Interviewer: The target is uS10, a protein of the eukaryotic small ribosomal subunit: MSQVAKDQKEQQIPSTVHRIRITLTSRNVRNLEKVCSDLVNRAKDKQLRVKGPVRLPTKILKITTRKTPNGEGSKTWETYEMRIHKRLIDLHSPSEIVKQITSIHIEPGVEVEVTIAQ

The starting design is a 63-residue minibinder: GDREEFYRYMDEAEEAFREGDREAGVLALVEAFIVLIIGADEIPKEEVERMIRRFLEVRRRYL

The two are predicted to dock like this:
Amino acid sequence: MSQVAKDQKEQQIPSTVHRIRITLTSRNVRNLEKVCSDLVNRAKDKQLRVKGPVRLPTKILKITTRKTPNGEGSKTWETYEMRIHKRLIDLHSPSEIVKQITSIHIEPGVEVEVTIAQ
Amino acid sequence: GDREEFYRYMDEAEEAFREGDREAGVLALVEAFIVLIIGADEIPKEEVERMIRRFLEVRRRYL
């Protein structure tokens, strides 16, 4: 007869609460706000400490070019404007998994950057 | 539960990427990521590791 040692359950040492700062950027403010709302609501449902979203200054990129190459036609200029919206959410979580995940950098969709403070 | 919701978003992300809708794919991937970082405490650790691997593989494959 083989004897199997059964671990009833491992005692979990209370993990360090990790302060997680999530910075979300997007050119699409509607998608950005949806993601922020989902994040905050899920954190509250899990009774985690959450602060935000904080609206950070929108970055405006302007590029001015000639409309025609080599000055053909009227000498006119065209300005392209892109707005990059930014939100910041602070979250306190005991989960270790955050250490395994790197930042997600994606254009033109929503970009997520996760920073762990200890 | 959170595990099922994560895989649903991952499936949505892959489908969107295959259809060429990059923006929808990224949005679904971000939603899956949020489910993971918020809900992992209630999911067995081995399953969380599988979920992380799935997430990283999809990100690597399409992004």

How does it sit?

Designer: Every structure and outcome here is computed, not measured. The binder has three helices. The second lays V30, F33, I34 and I38 against a largely hydrophobic target surface that includes V35, L39, I101 and V112. The third covers target I97 and I104. Binder D2 and E42 form salt bridges with target K46, and binder E5 with target R42.

Interviewer: The first round is I38->D. Does it at least match the starting design?

Designer: No, it is predicted to fall far short. In helix 2, I38 packs against target R42, A43, K46 and L91; with aspartate, no reliable pose emerges. Despite the nearby positive charges, this spot probably needs nonpolar contact with the carbon stems of those side chains.

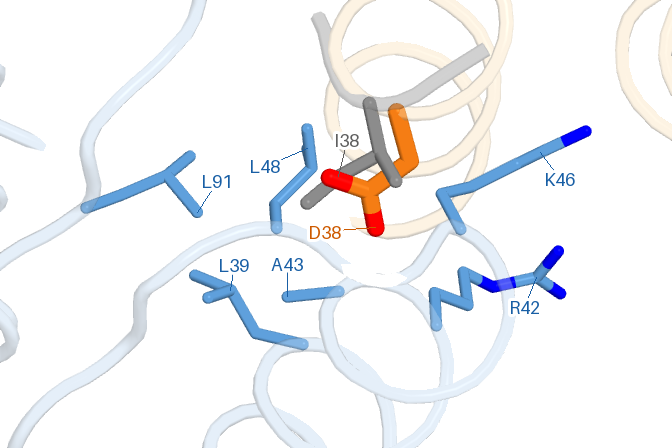
I38->D overlaid on the earlier pose near target R42, A43, K46 and L91, with the old side chain gray, the new one orange and target residues blue. In every panel, a dashed line is a polar contact in that particular model; the text follows the consensus of the predictions, so the two can differ.

Interviewer: Is binding worse or better with E31->D?

Designer: Worse, by prediction. Binder E31, also in helix 2, pairs with target K34 and rests against the like-charged target D38. The variant has no dependable placement. A shorter acid may reach the lysine less easily while keeping the repulsion.

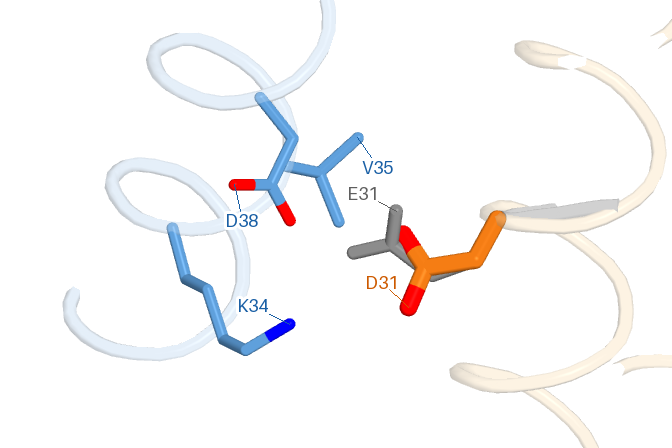
E31->D beside target K34, V35 and D38.

Interviewer: Suppose we swap in E23->L, V30->W, I38->E and F55->I. An upgrade?

Designer: No, a large predicted downgrade, with no convincing pose. Tryptophan may crowd target V35, V110 and V112, where binder V30 fits, and position 38 again receives an acid. The four edits can't be judged separately.

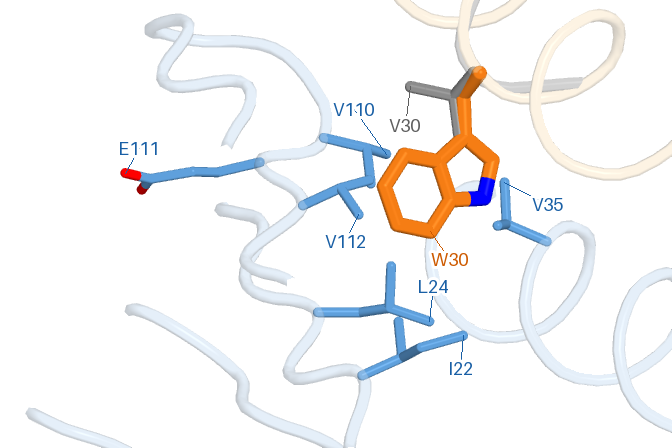
V30->W overlaid on the earlier pose near target V35, V110 and V112.

Interviewer: Do E23->Y, K45->R, F55->W and R59->S together clear the bar?

Designer: No, they are predicted to miss it widely. Beforehand, binder E23 grazes target N28 and N31, K45 pairs with target E96, and F55 and R59 meet target I104. Afterward the binder's placement is too uncertain to reveal a cause.

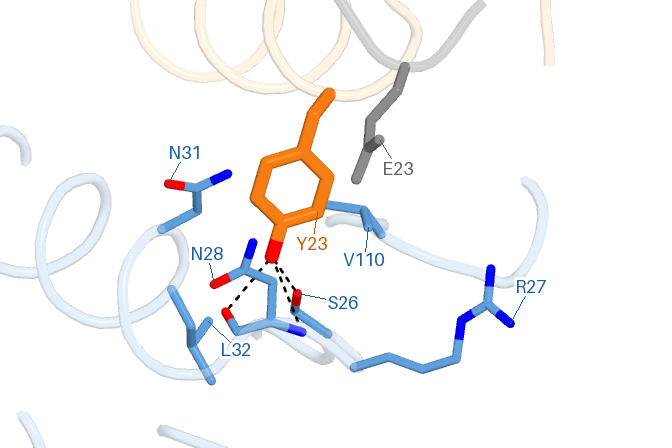
E23->Y near target N28, N31 and L32.

Interviewer: Worse or better with G39->A?

Designer: Better in the prediction, so it becomes the working design. Both residues only brush target K46. Elsewhere, binder E23 gains target N28 and I34 gains target V35, while F33 loses target V114. Alanine favors helices more than glycine does, so it may steady helix 2.

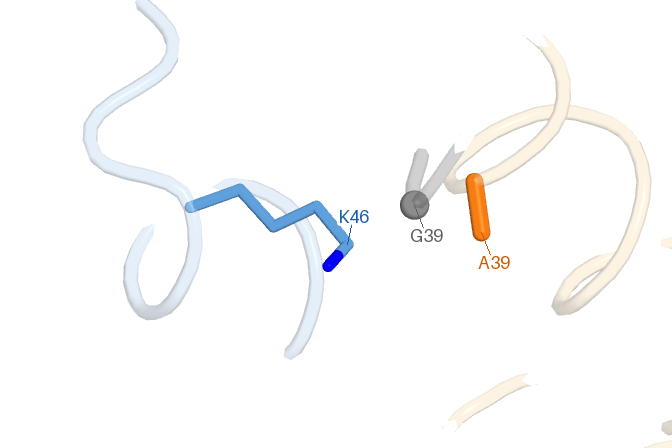
G39->A beside target K46.

Interviewer: Would D2->W be an upgrade on that?

Designer: No, a predicted downgrade. Helix 1 gives up its salt bridge to target K46, and tryptophan finds no lasting partner. Binder D41 picks up that lysine, but packing on target V35, R42 and S95 is lost. Charge seems more useful here than bulk.

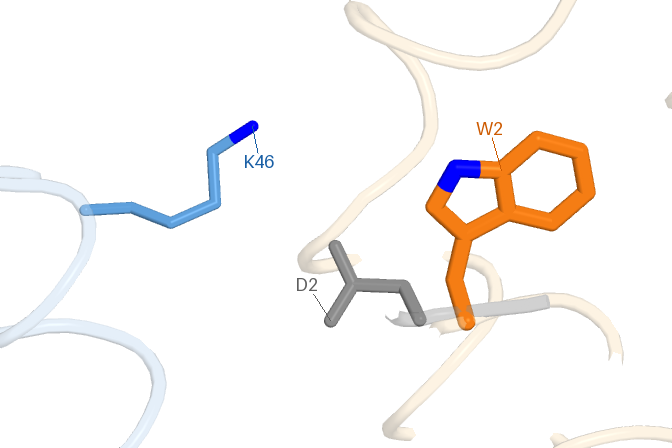
D2->W near target K46.

Interviewer: Do R22->G and R59->K hold up against the working design?

Designer: No, the pair is predicted to fall short. Binder R22 loses its salt bridge to target E107. In helix 3, R59 hydrogen-bonds to the backbone of target H105, whereas lysine simply rests on target I104. Either lost polar link could matter.

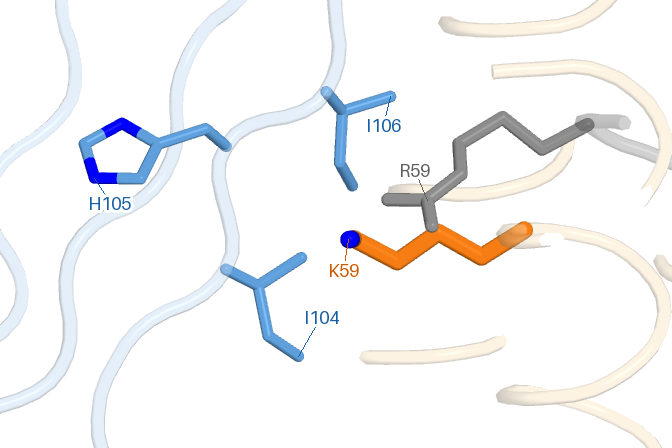
R59->K beside target I104, H105 and I106.

Interviewer: Is binding worse or better with V26->A, E31->F, I38->V and D41->F?

Designer: Better, as modelled, and all four are carried forward. Binder F31 trades a salt bridge for packing along target K34, V35 and D38, removing the acid beside that aspartate. F41 covers target K46, L48, P94 and S95, where D41 met only S95. V38 keeps target R42 and K46, and A26 shifts from target E107 and V110 to P108. Broader nonpolar coverage plausibly outweighs the lost polar links, including R22's, though no edit is isolated.

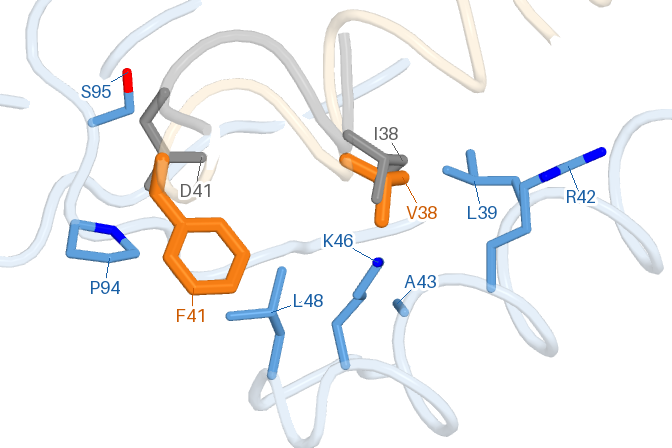
I38->V and D41->F among target R42, K46, L48, P94 and S95.

Interviewer: Suppose we add I34->F and A40->G. An upgrade?

Designer: No, the prediction is a downgrade. Binder F34 meets the same target V35 and L39 as isoleucine, and position 40 has little contact either way. New backbone hydrogen bonds reach target S93 and S95, but binder F41 loses target K46 and S95, and I37 loses target V114. Extra bulk or glycine's flexibility may shift helix 2.

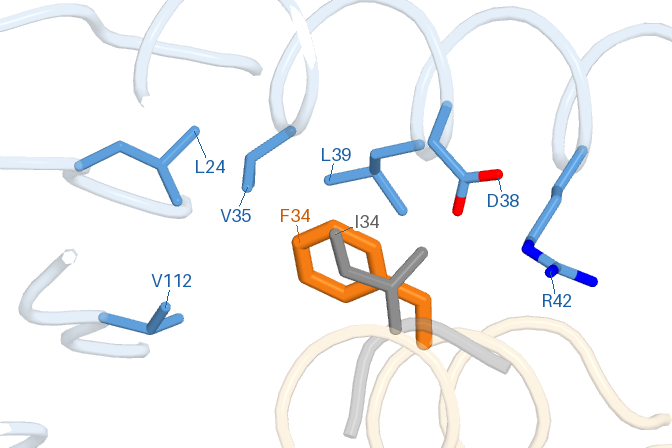
I34->F near target V35, L39 and V112.

Interviewer: Does F31->A at least equal the working design?

Designer: No, it is computed to be far worse. The ring's packing on target K34, V35 and D38 disappears, and the binder adopts another pose. With the earlier aspartate result, this suggests position 31 needs reach.

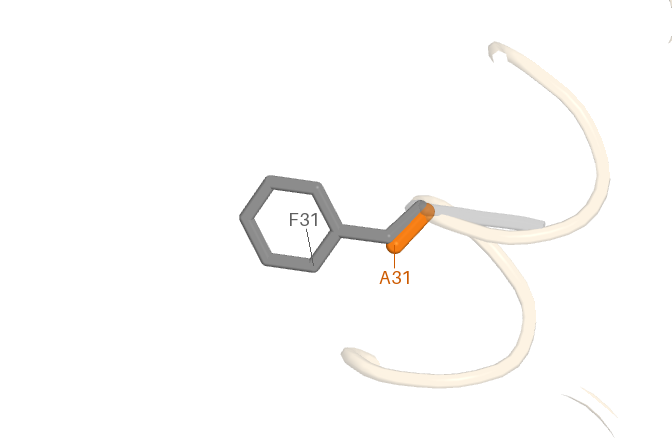
F31->A with the old binder overlaid on the new pose, and no target residue close enough to draw.

Interviewer: Worse or better with I52->L?

Designer: Much worse, by prediction. In helix 3, I52 sits on target I97 and I101. With leucine the binder relocates, and this residue meets target L61, I63 and M82. Side-chain shape may matter, but the contacts don't explain so large a response.

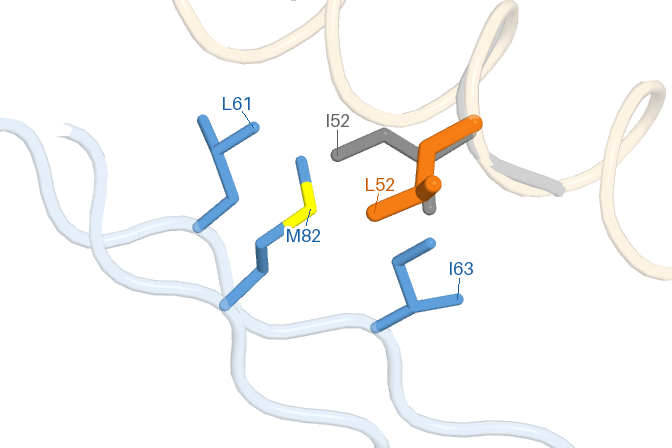
I52->L near target L61, I63 and M82, with the old binder overlaid on the new pose.

Interviewer: Would D2->A, E5->L, L27->I and F41->D be an upgrade?

Designer: No, a steep predicted downgrade, leaving no trustworthy pose. The set removes helix 1's bridges to target K46 and R42, plus the ring over target L48 and P94, while L27 had only light contact. The starting design binds in the model with D41, so the losses may compound.

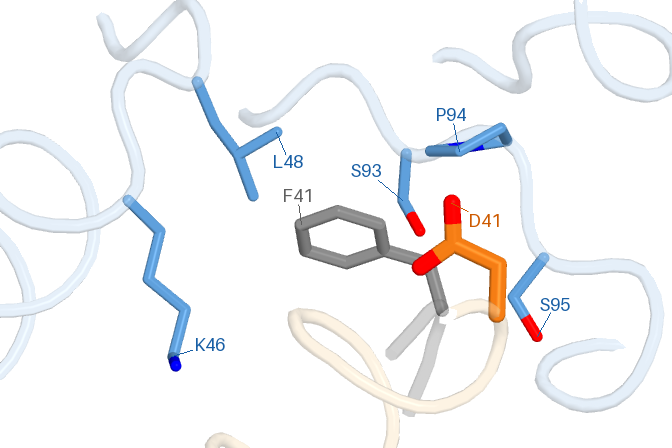
F41->D near target K46, L48, P94 and S95.

Interviewer: Does E42->H clear the bar?

Designer: No, it is predicted to fall below it. At the end of helix 2, E42 both packs and forms a salt bridge with target K46. Histidine, mostly uncharged, only skims it, which suggests the negative charge matters.

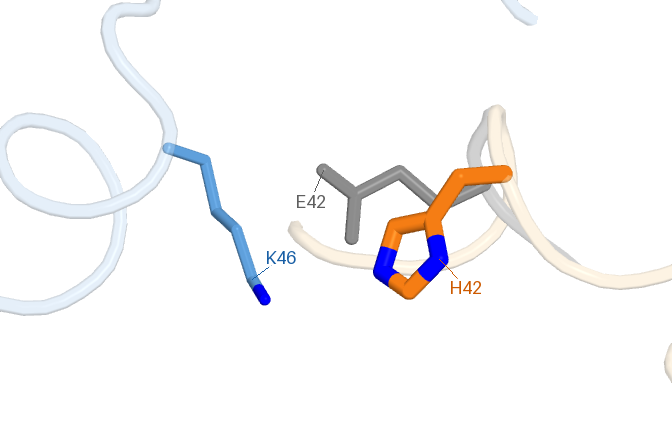
E42->H beside target K46.

Interviewer: Worse or better with E5->V, E23->D, V30->I and K45->F?

Designer: Far worse in the prediction. Binder V5 cannot keep the bridge to target R42, and F45 has no stable contact. D23 still touches target P108, and I30 even adds target V110, though binder I37 loses target V114. The missing bridge is a suspect, but the cause is unresolved.

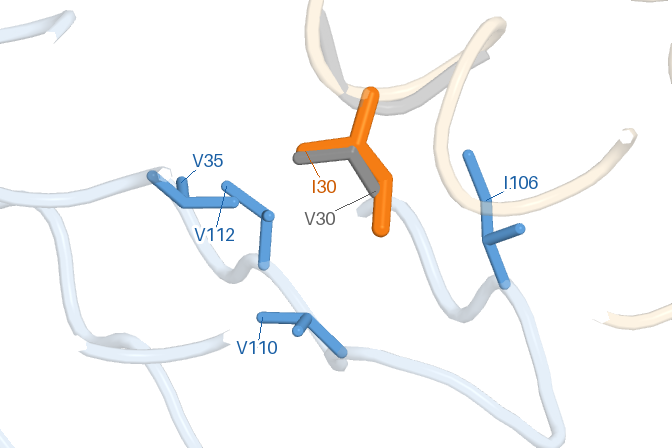
V30->I among target V35, I106, V110 and V112.

Interviewer: Suppose we swap in E5->D and F55->L. An upgrade?

Designer: Yes, a predicted upgrade, and this becomes the working design. Binder D5 keeps the bridge to target R42 and also packs against it. D2 now bridges that arginine too, and V38 gains target L39. L55 only grazes target I106, where phenylalanine covered I104 and I106. The gain may come from the closer acid pairing, though the edits arrive together.

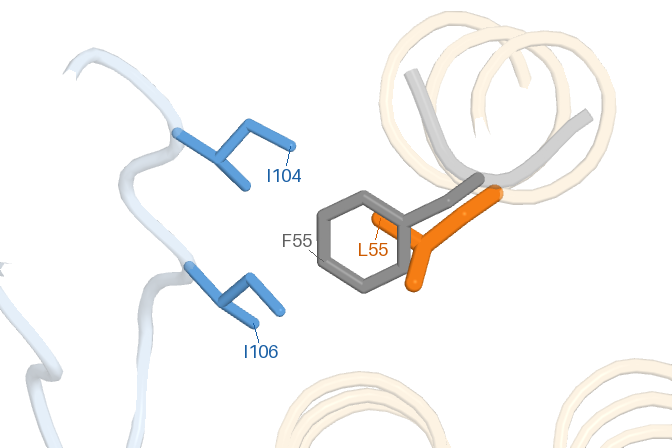
F55->L near target I104 and I106.

Interviewer: Do Y9->L and R59->G match or beat that?

Designer: No, they are predicted to fall short. Binder position 9 loses a light touch on target R42, and position 59 loses its hydrogen bond to target H105. Binder D2, D5 and A26 also shed packing. Again a setback accompanies replacing R59, though it never changes alone.

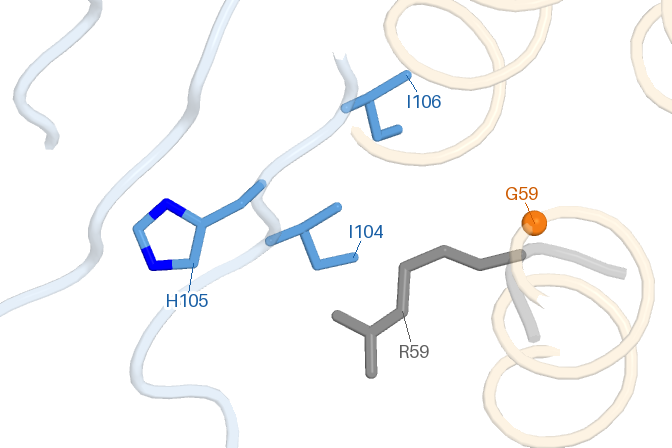
R59->G near target I104, H105 and I106.

Interviewer: Which design comes out best overall?

Designer: The one carrying E5->D, V26->A, E31->F, I38->V, G39->A, D41->F and F55->L: GDREDFYRYMDEAEEAFREGDREAGALALVFAFIVLIVAAFEIPKEEVERMIRRLLEVRRRYL

It is predicted to bind far better than the start, with a confidently modelled interface.

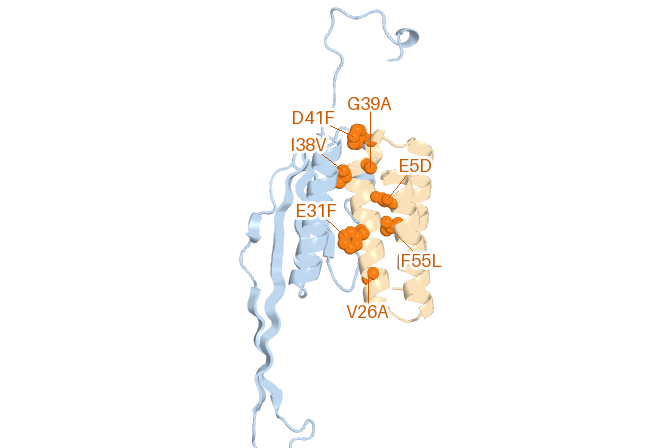
The whole final complex, with the target pale blue, the binder pale orange and side chains that differ from the start as orange spheres.

Interviewer: So what does this target want from a binder?

Designer: The predictions favor a hydrophobic face on helix 2, with binder V30, F33, I34, I37 and V38 covering target V35, L39, I101, V112 and V114, and helix-friendly alanine at 39. They favor rings at either side: binder F31 along target K34 and D38, and F41 over target L48 and P94. Acids at binder positions 2, 5 and 42 suit target R42 and K46. In helix 3, they favor keeping I52 and, less certainly, R59 for the backbone of target H105.

They disfavor an acid at binder position 38, a short side chain at 31, and removing the acids at 2 or 42. Extra bulk at 30 or 34 and new glycines also accompany predicted losses, but only alongside other edits.